A binder for this site on 7,8-dihydroneopterin aldolase from Chloroflexota faces a mixed surface, where aromatic and aliphatic side chains lie among charges of both signs. It has to cover the greasy groups without stranding the polar ones away from water. All structures and binding outcomes here are computed, and none has been measured.

Target: MSTDAISLIGIVVYGYHGARPEERSLGQRFVVDIDLDLDLTEPSTSDELSDTVNYSEVYQVVTDVLHGPSVNLLETLAGAIANTLLSRFLQIEHAHVRIAKPGVAIAGAILKESAVRVTRSKKDINR

Starting design, a 63-residue minibinder: SSPAQEREYKAAIQALKIRNKQLHDLEQKYEDAGDEKKLAETERAIAGVVETYDAVVEEHKKQ

Folding the sequences together gives this model.
Amino acid sequence: MSTDAISLIGIVVYGYHGARPEERSLGQRFVVDIDLDLDLTEPSTSDELSDTVNYSEVYQVVTDVLHGPSVNLLETLAGAIANTLLSRFLQIEHAHVRIAKPGVAIAGAILKESAVRVTRSKKDINR
Amino acid sequence: SSPAQEREYKAAIQALKIRNKQLHDLEQKYEDAGDEKKLAETERAIAGVVETYDAVVEEHKKQ
């Protein structure tokens, strides 16, 4: 199993997700970090764009999910992104997705952000 | 509520949506720039928009 990875860090998407009415109505920015575990030997040797996972396509998966219908939980968004990436790019062994709500106020608490991180493997999507 | 009250309510909600999105864009800008003072000011403004939203919704329920 390779230790190689592709990372997309700090993807900002405006969306209308959350359990609170104001979150679903007013919206907020979400910050998404993607780490994809895969063997990069072939593209690192060939220097061919077609031999790797296209960053623009990964970004589009993230934006499509975040621009989709409102959901309650960050876990739901993160899982959907991970599963979609694994289904679309068969060379991915593990997908790691972190989603944060930066600047979110929680009653009685002072937080910089709240976040979830999920990990999925291609075996997870075959179950 | 009357037709006029419904128009005012919808306009108020739409204005809050626009303002909130502008503030979140500014929040990202100031975070990227490391401008902690403006970041904090922007976060307080976002909280104010949420408070105003809650008040507008609650007042509308009374109508």

Each variant carries substitutions in the binder and is compared with the parent, the best design up to that point.

Does the Y53W variant weaken or strengthen the binder's association with the target?

Prediction: Strengthens it. On binder helix 2, tyrosine lies against target P21, E22, S25 and L26. Tryptophan keeps all four and hydrogen-bonds to S25, while binder V49 comes to rest on target L26. The larger ring probably covers this helical patch more fully. This variant becomes the parent.

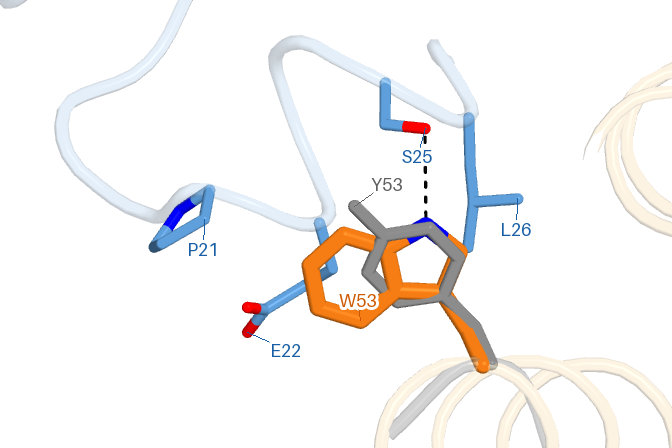
Y53W beside target P21, E22, S25 and L26, with the old side chain gray, the new one orange and the target blue. Dashes in these pictures mark polar contacts in a single prediction; the text counts only contacts that most of the models share.

Would I46V be considered an affinity-maturing change?

Prediction: No, affinity stays flat. This helix 2 isoleucine only grazes target V104, and the shorter valine makes no lasting contact, so there seems little to lose. The parent stays.

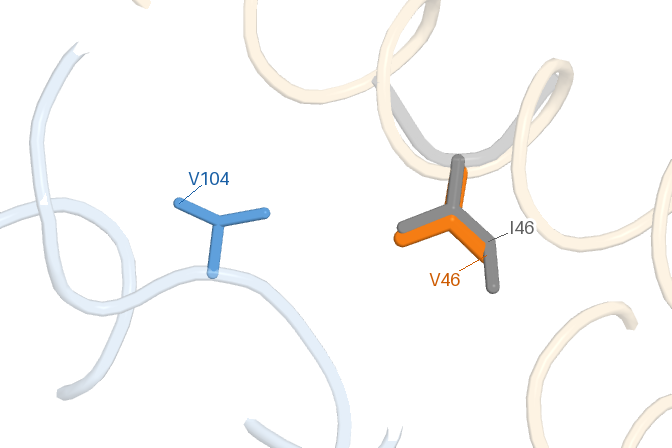
I46V with target V104.

If the variant with E27Y and E43K were made, would it lose grip on the target?

Prediction: No, its grip stays about the same. On helix 1, position 27 trades a salt bridge with target R29 for ring contacts with R29, P102 and V104. On helix 2, lysine brushes target V104 and L111, where glutamate had no stable partner. Gains and losses may cancel, and neither substitution is kept.

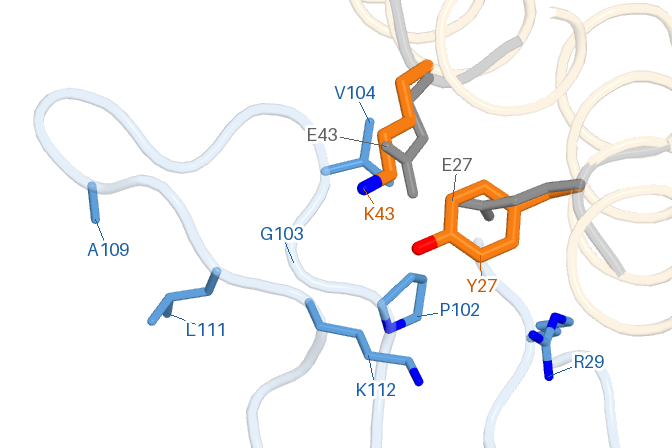
E27Y and E43K among target residues including R29, P102, V104 and L111.

Does the binder bind the target better with N20Q?

Prediction: No, far worse. From helix 1, asparagine hydrogen-bonds to target Y14 and the backbone of L26 and G27, and also leans on L26. With glutamine, the binder cannot be placed reliably. One extra methylene plausibly pushes the amide out of register with those partners. N20 stays.

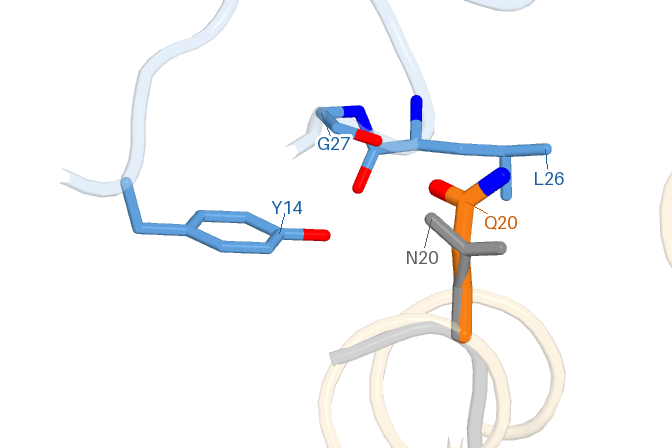
N20Q, with the variant laid onto the parent's pose, beside target Y14, L26 and G27.

Would the binder bind better or worse after L16Y?

Prediction: Worse. Both residues at this helix 1 position only skim target L26. Binder V49 loses its contact with L26, though binder D54 also leaves the like charge of target E22. The ring may disturb how the helices sit. It is not kept.

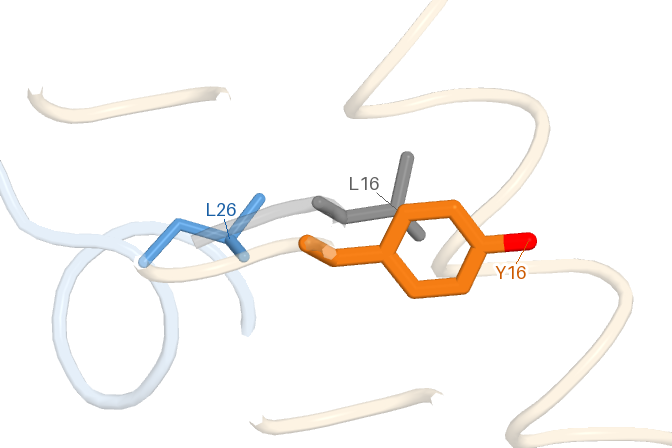
L16Y with target L26.

Do L16V and E51Q together weaken or strengthen the association?

Prediction: They weaken it. Valine still skims target L26, and neither residue at position 51, on helix 2, holds a target contact. Binder V49 again loses L26. That hints that L16 supports the neighboring packing, but the two substitutions cannot be separated, and both are dropped.

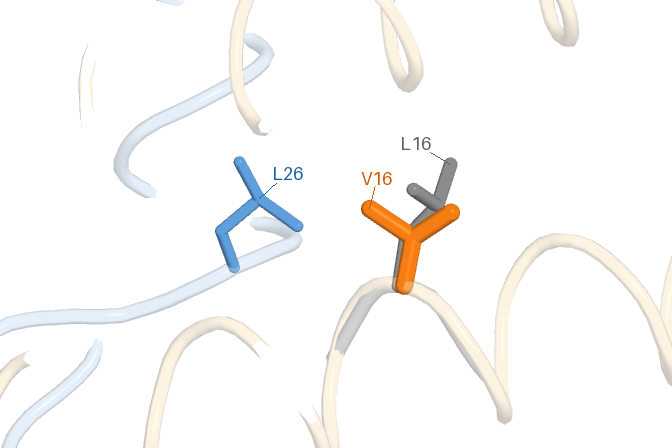
L16V with target L26.

Would E51R with D54L be considered affinity-maturing?

Prediction: Yes, the pair matures affinity. On helix 2, D54 sits near target E22, acid against acid. Leucine removes that pairing and lightly meets E22 and I106, while the new arginine grazes target A105. Binder V50 gains target I106, and binder E31 loses its salt bridge to target R29. Relief of repulsion is a plausible cause, though neither substitution is tested alone. Both enter the parent.

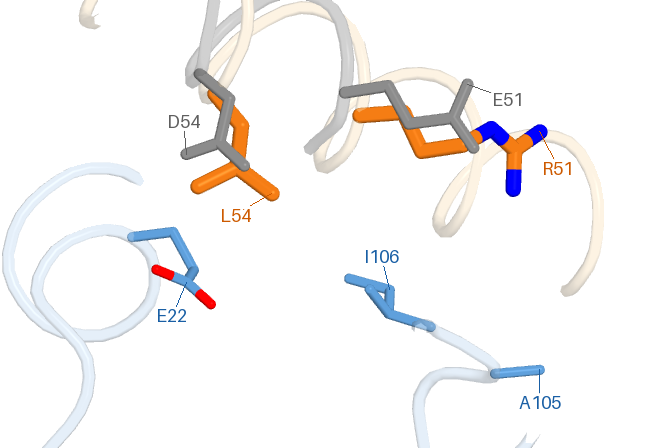
D54L and E51R with target E22, A105 and I106.

If the I13F variant were made, would it lose grip?

Prediction: Yes, its grip would loosen greatly. On helix 1, phenylalanine presses against target S25, which isoleucine hardly reaches. Binder K17 shifts from target S25 and L26 to Y16, and binder H24 loses contact with target R29, although the E31 salt bridge returns. The ring seems to displace better contacts than it makes, so I13 stays.

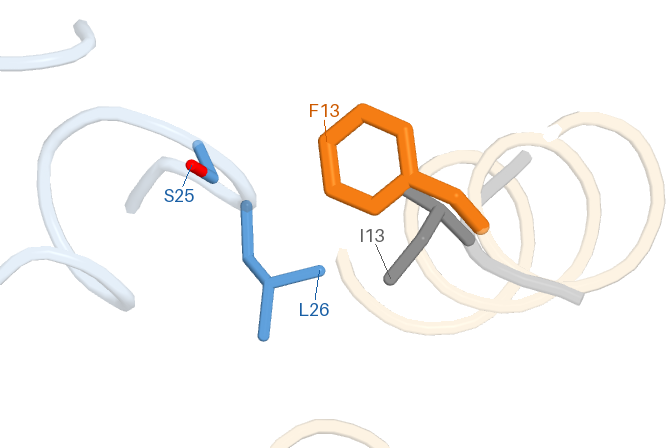
I13F with target S25 and L26.

Does the binder bind better with E27A?

Prediction: Yes, better. In this parent, E27 no longer bridges to target R29 and merely brushes target P102. Alanine itself just grazes R29, but binder H24 now hydrogen-bonds to that arginine's side chain and backbone, and binder E31 regains its salt bridge. A small residue may let R29 settle among these partners. E27A is carried forward.

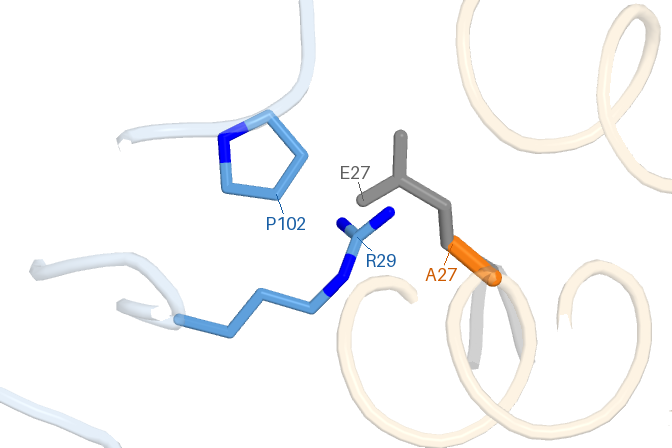
E27A with target R29 and P102.

Would the binder bind better or worse after K21D?

Prediction: Much worse. Both side chains lie against target Y14 from helix 1, so the contacts alone do not explain the loss. Aspartate may suffer from putting a negative charge by the ring with little hydrocarbon to cover it. K21 stays.

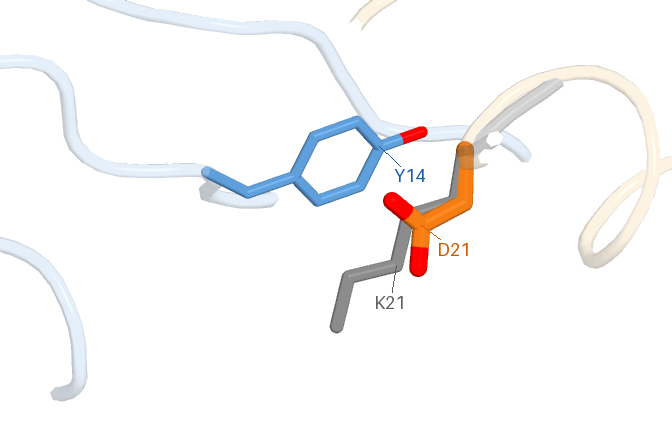
K21D with target Y14.

Does the Q28D variant weaken or strengthen the association?

Prediction: Does neither. On helix 1, glutamine touches target V12 and R29 and hydrogen-bonds to R29, while aspartate keeps only V12. The arginine's other partners may make that bond dispensable. The parent is unchanged.

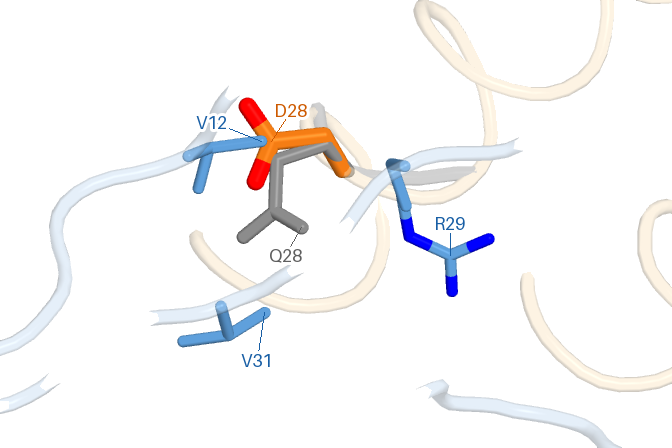
Q28D with target V12, R29 and V31.

Would E43Y with W53Y count as affinity-maturing?

Prediction: No, the pair erodes affinity. Binder E43, which in this parent forms a salt bridge with target R29, gives way to a tyrosine that hydrogen-bonds to R29 and touches target P102, G103 and I110. Y53 keeps the bond to target S25 but loses P21. Binder V49 leaves target L26, and binder H24 exchanges its two bonds to R29 for one from its own backbone. Undoing Y53W probably contributes, but E43Y may too. Neither is kept.

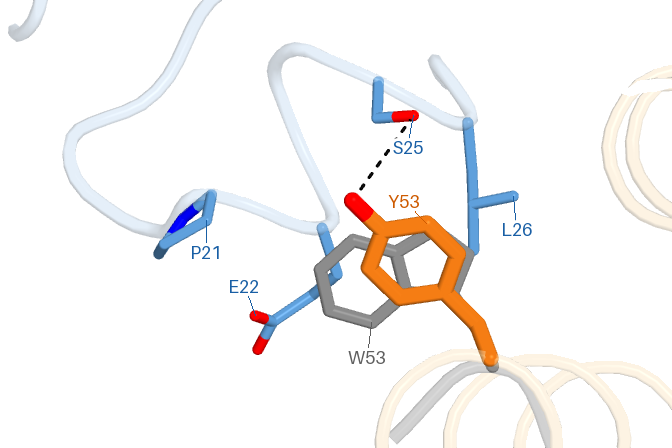
W53Y with target P21, E22, S25 and L26.

If the variant with E31Y and W53A were made, would it lose grip?

Prediction: Yes, its grip would loosen sharply. Position 31, on helix 1, gives up its salt bridge with target R29 and gains nothing lasting. Of the tryptophan's four target partners, alanine reaches only L26. Binder Q28, V49 and V50 also lose contacts, though L54 settles against target E22. Removing the large ring is the likelier cause, but it is not isolated. The parent stays.

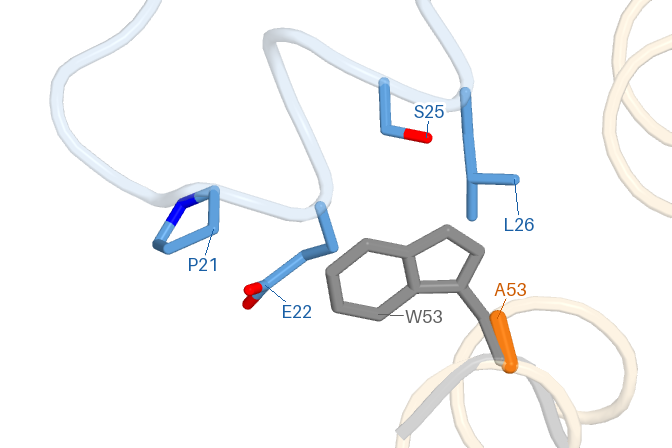
W53A with target P21, E22, S25 and L26.

Does the binder bind better with K21M?

Prediction: No, about the same. Methionine rests on target Y14 as lysine does, while binder E43 loses its bridge to target R29. Taken with K21D, this suggests that a long hydrocarbon stem matters more here than a positive charge. Lysine is retained.

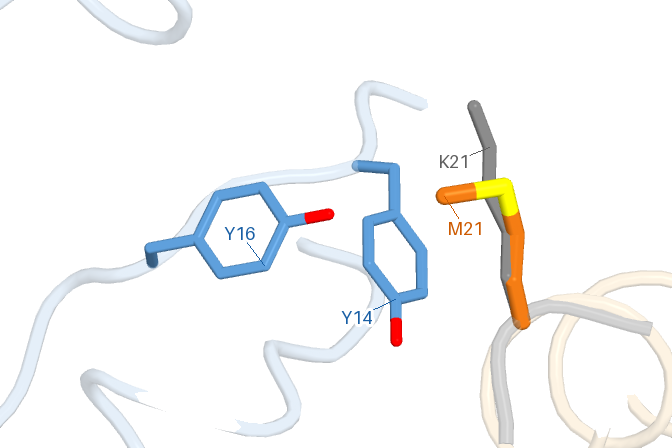
K21M with target Y14 and Y16.

Would the binder bind better or worse after K17R?

Prediction: Neither, it should be similar. On helix 1, lysine lies along target S25 and L26. Arginine keeps L26, reaches target Y16 and hydrogen-bonds to the S25 backbone. The new bond may only replace one to water, and K17 stays.

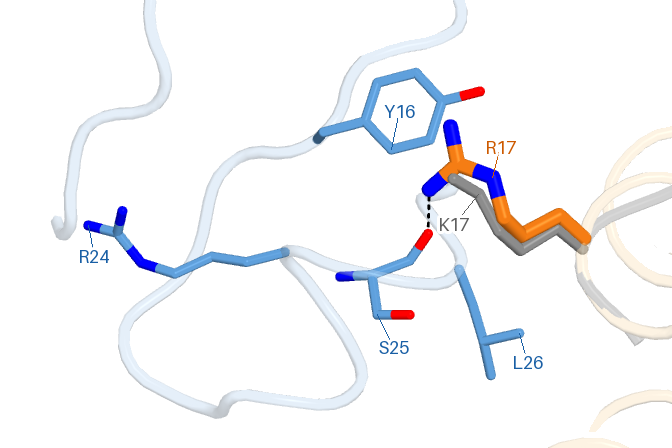
K17R with target Y16, R24, S25 and L26.

Does the V50L variant weaken or strengthen the association?

Prediction: Weakens it. Both residues touch target E22 from helix 2, so the contacts offer no clear reason. Leucine may be too bulky for the space near binder W53. V50 stays.

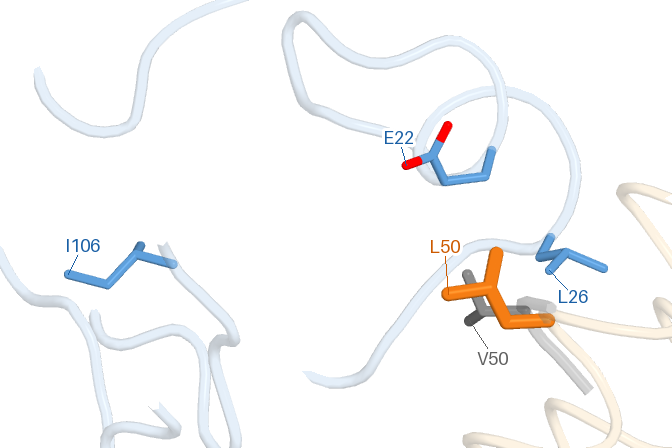
V50L with target E22, L26 and I106.

The best design overall carries E27A, E51R, W53 in place of tyrosine, and D54L. It is predicted to bind far better than the start, with a confidently modelled interface.

Final design: SSPAQEREYKAAIQALKIRNKQLHDLAQKYEDAGDEKKLAETERAIAGVVRTWLAVVEEHKKQ

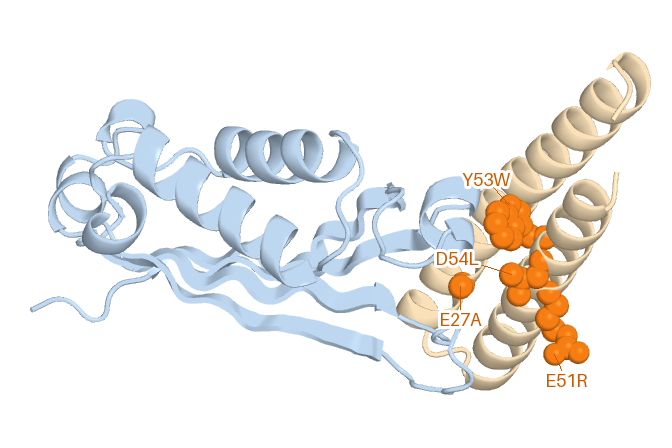
The final complex, with the target pale blue, the binder pale orange and the side chains that differ from the start as orange spheres.

Against this target, the predictions favor a large aromatic at binder position 53, tryptophan over tyrosine, covering target P21, E22, S25 and L26 with valines 49 and 50 alongside. They favor asparagine at binder position 20, whose short amide reaches target Y14 and the backbone of L26 and G27. Long side chains suit the flanks: lysine or methionine at 21 against target Y14, and lysine or arginine at 17 against target L26. Target R29 is met by binder H24, Q28, E31 and E43, apparently best with a small residue at 27, though Q28 can be exchanged without predicted cost.

The predictions argue against lengthening binder residue 20, placing aspartate at 21, adding bulk at 13 or 50, and replacing L16. They also suggest avoiding an acid at binder position 54 beside target E22, although that evidence comes from a paired substitution.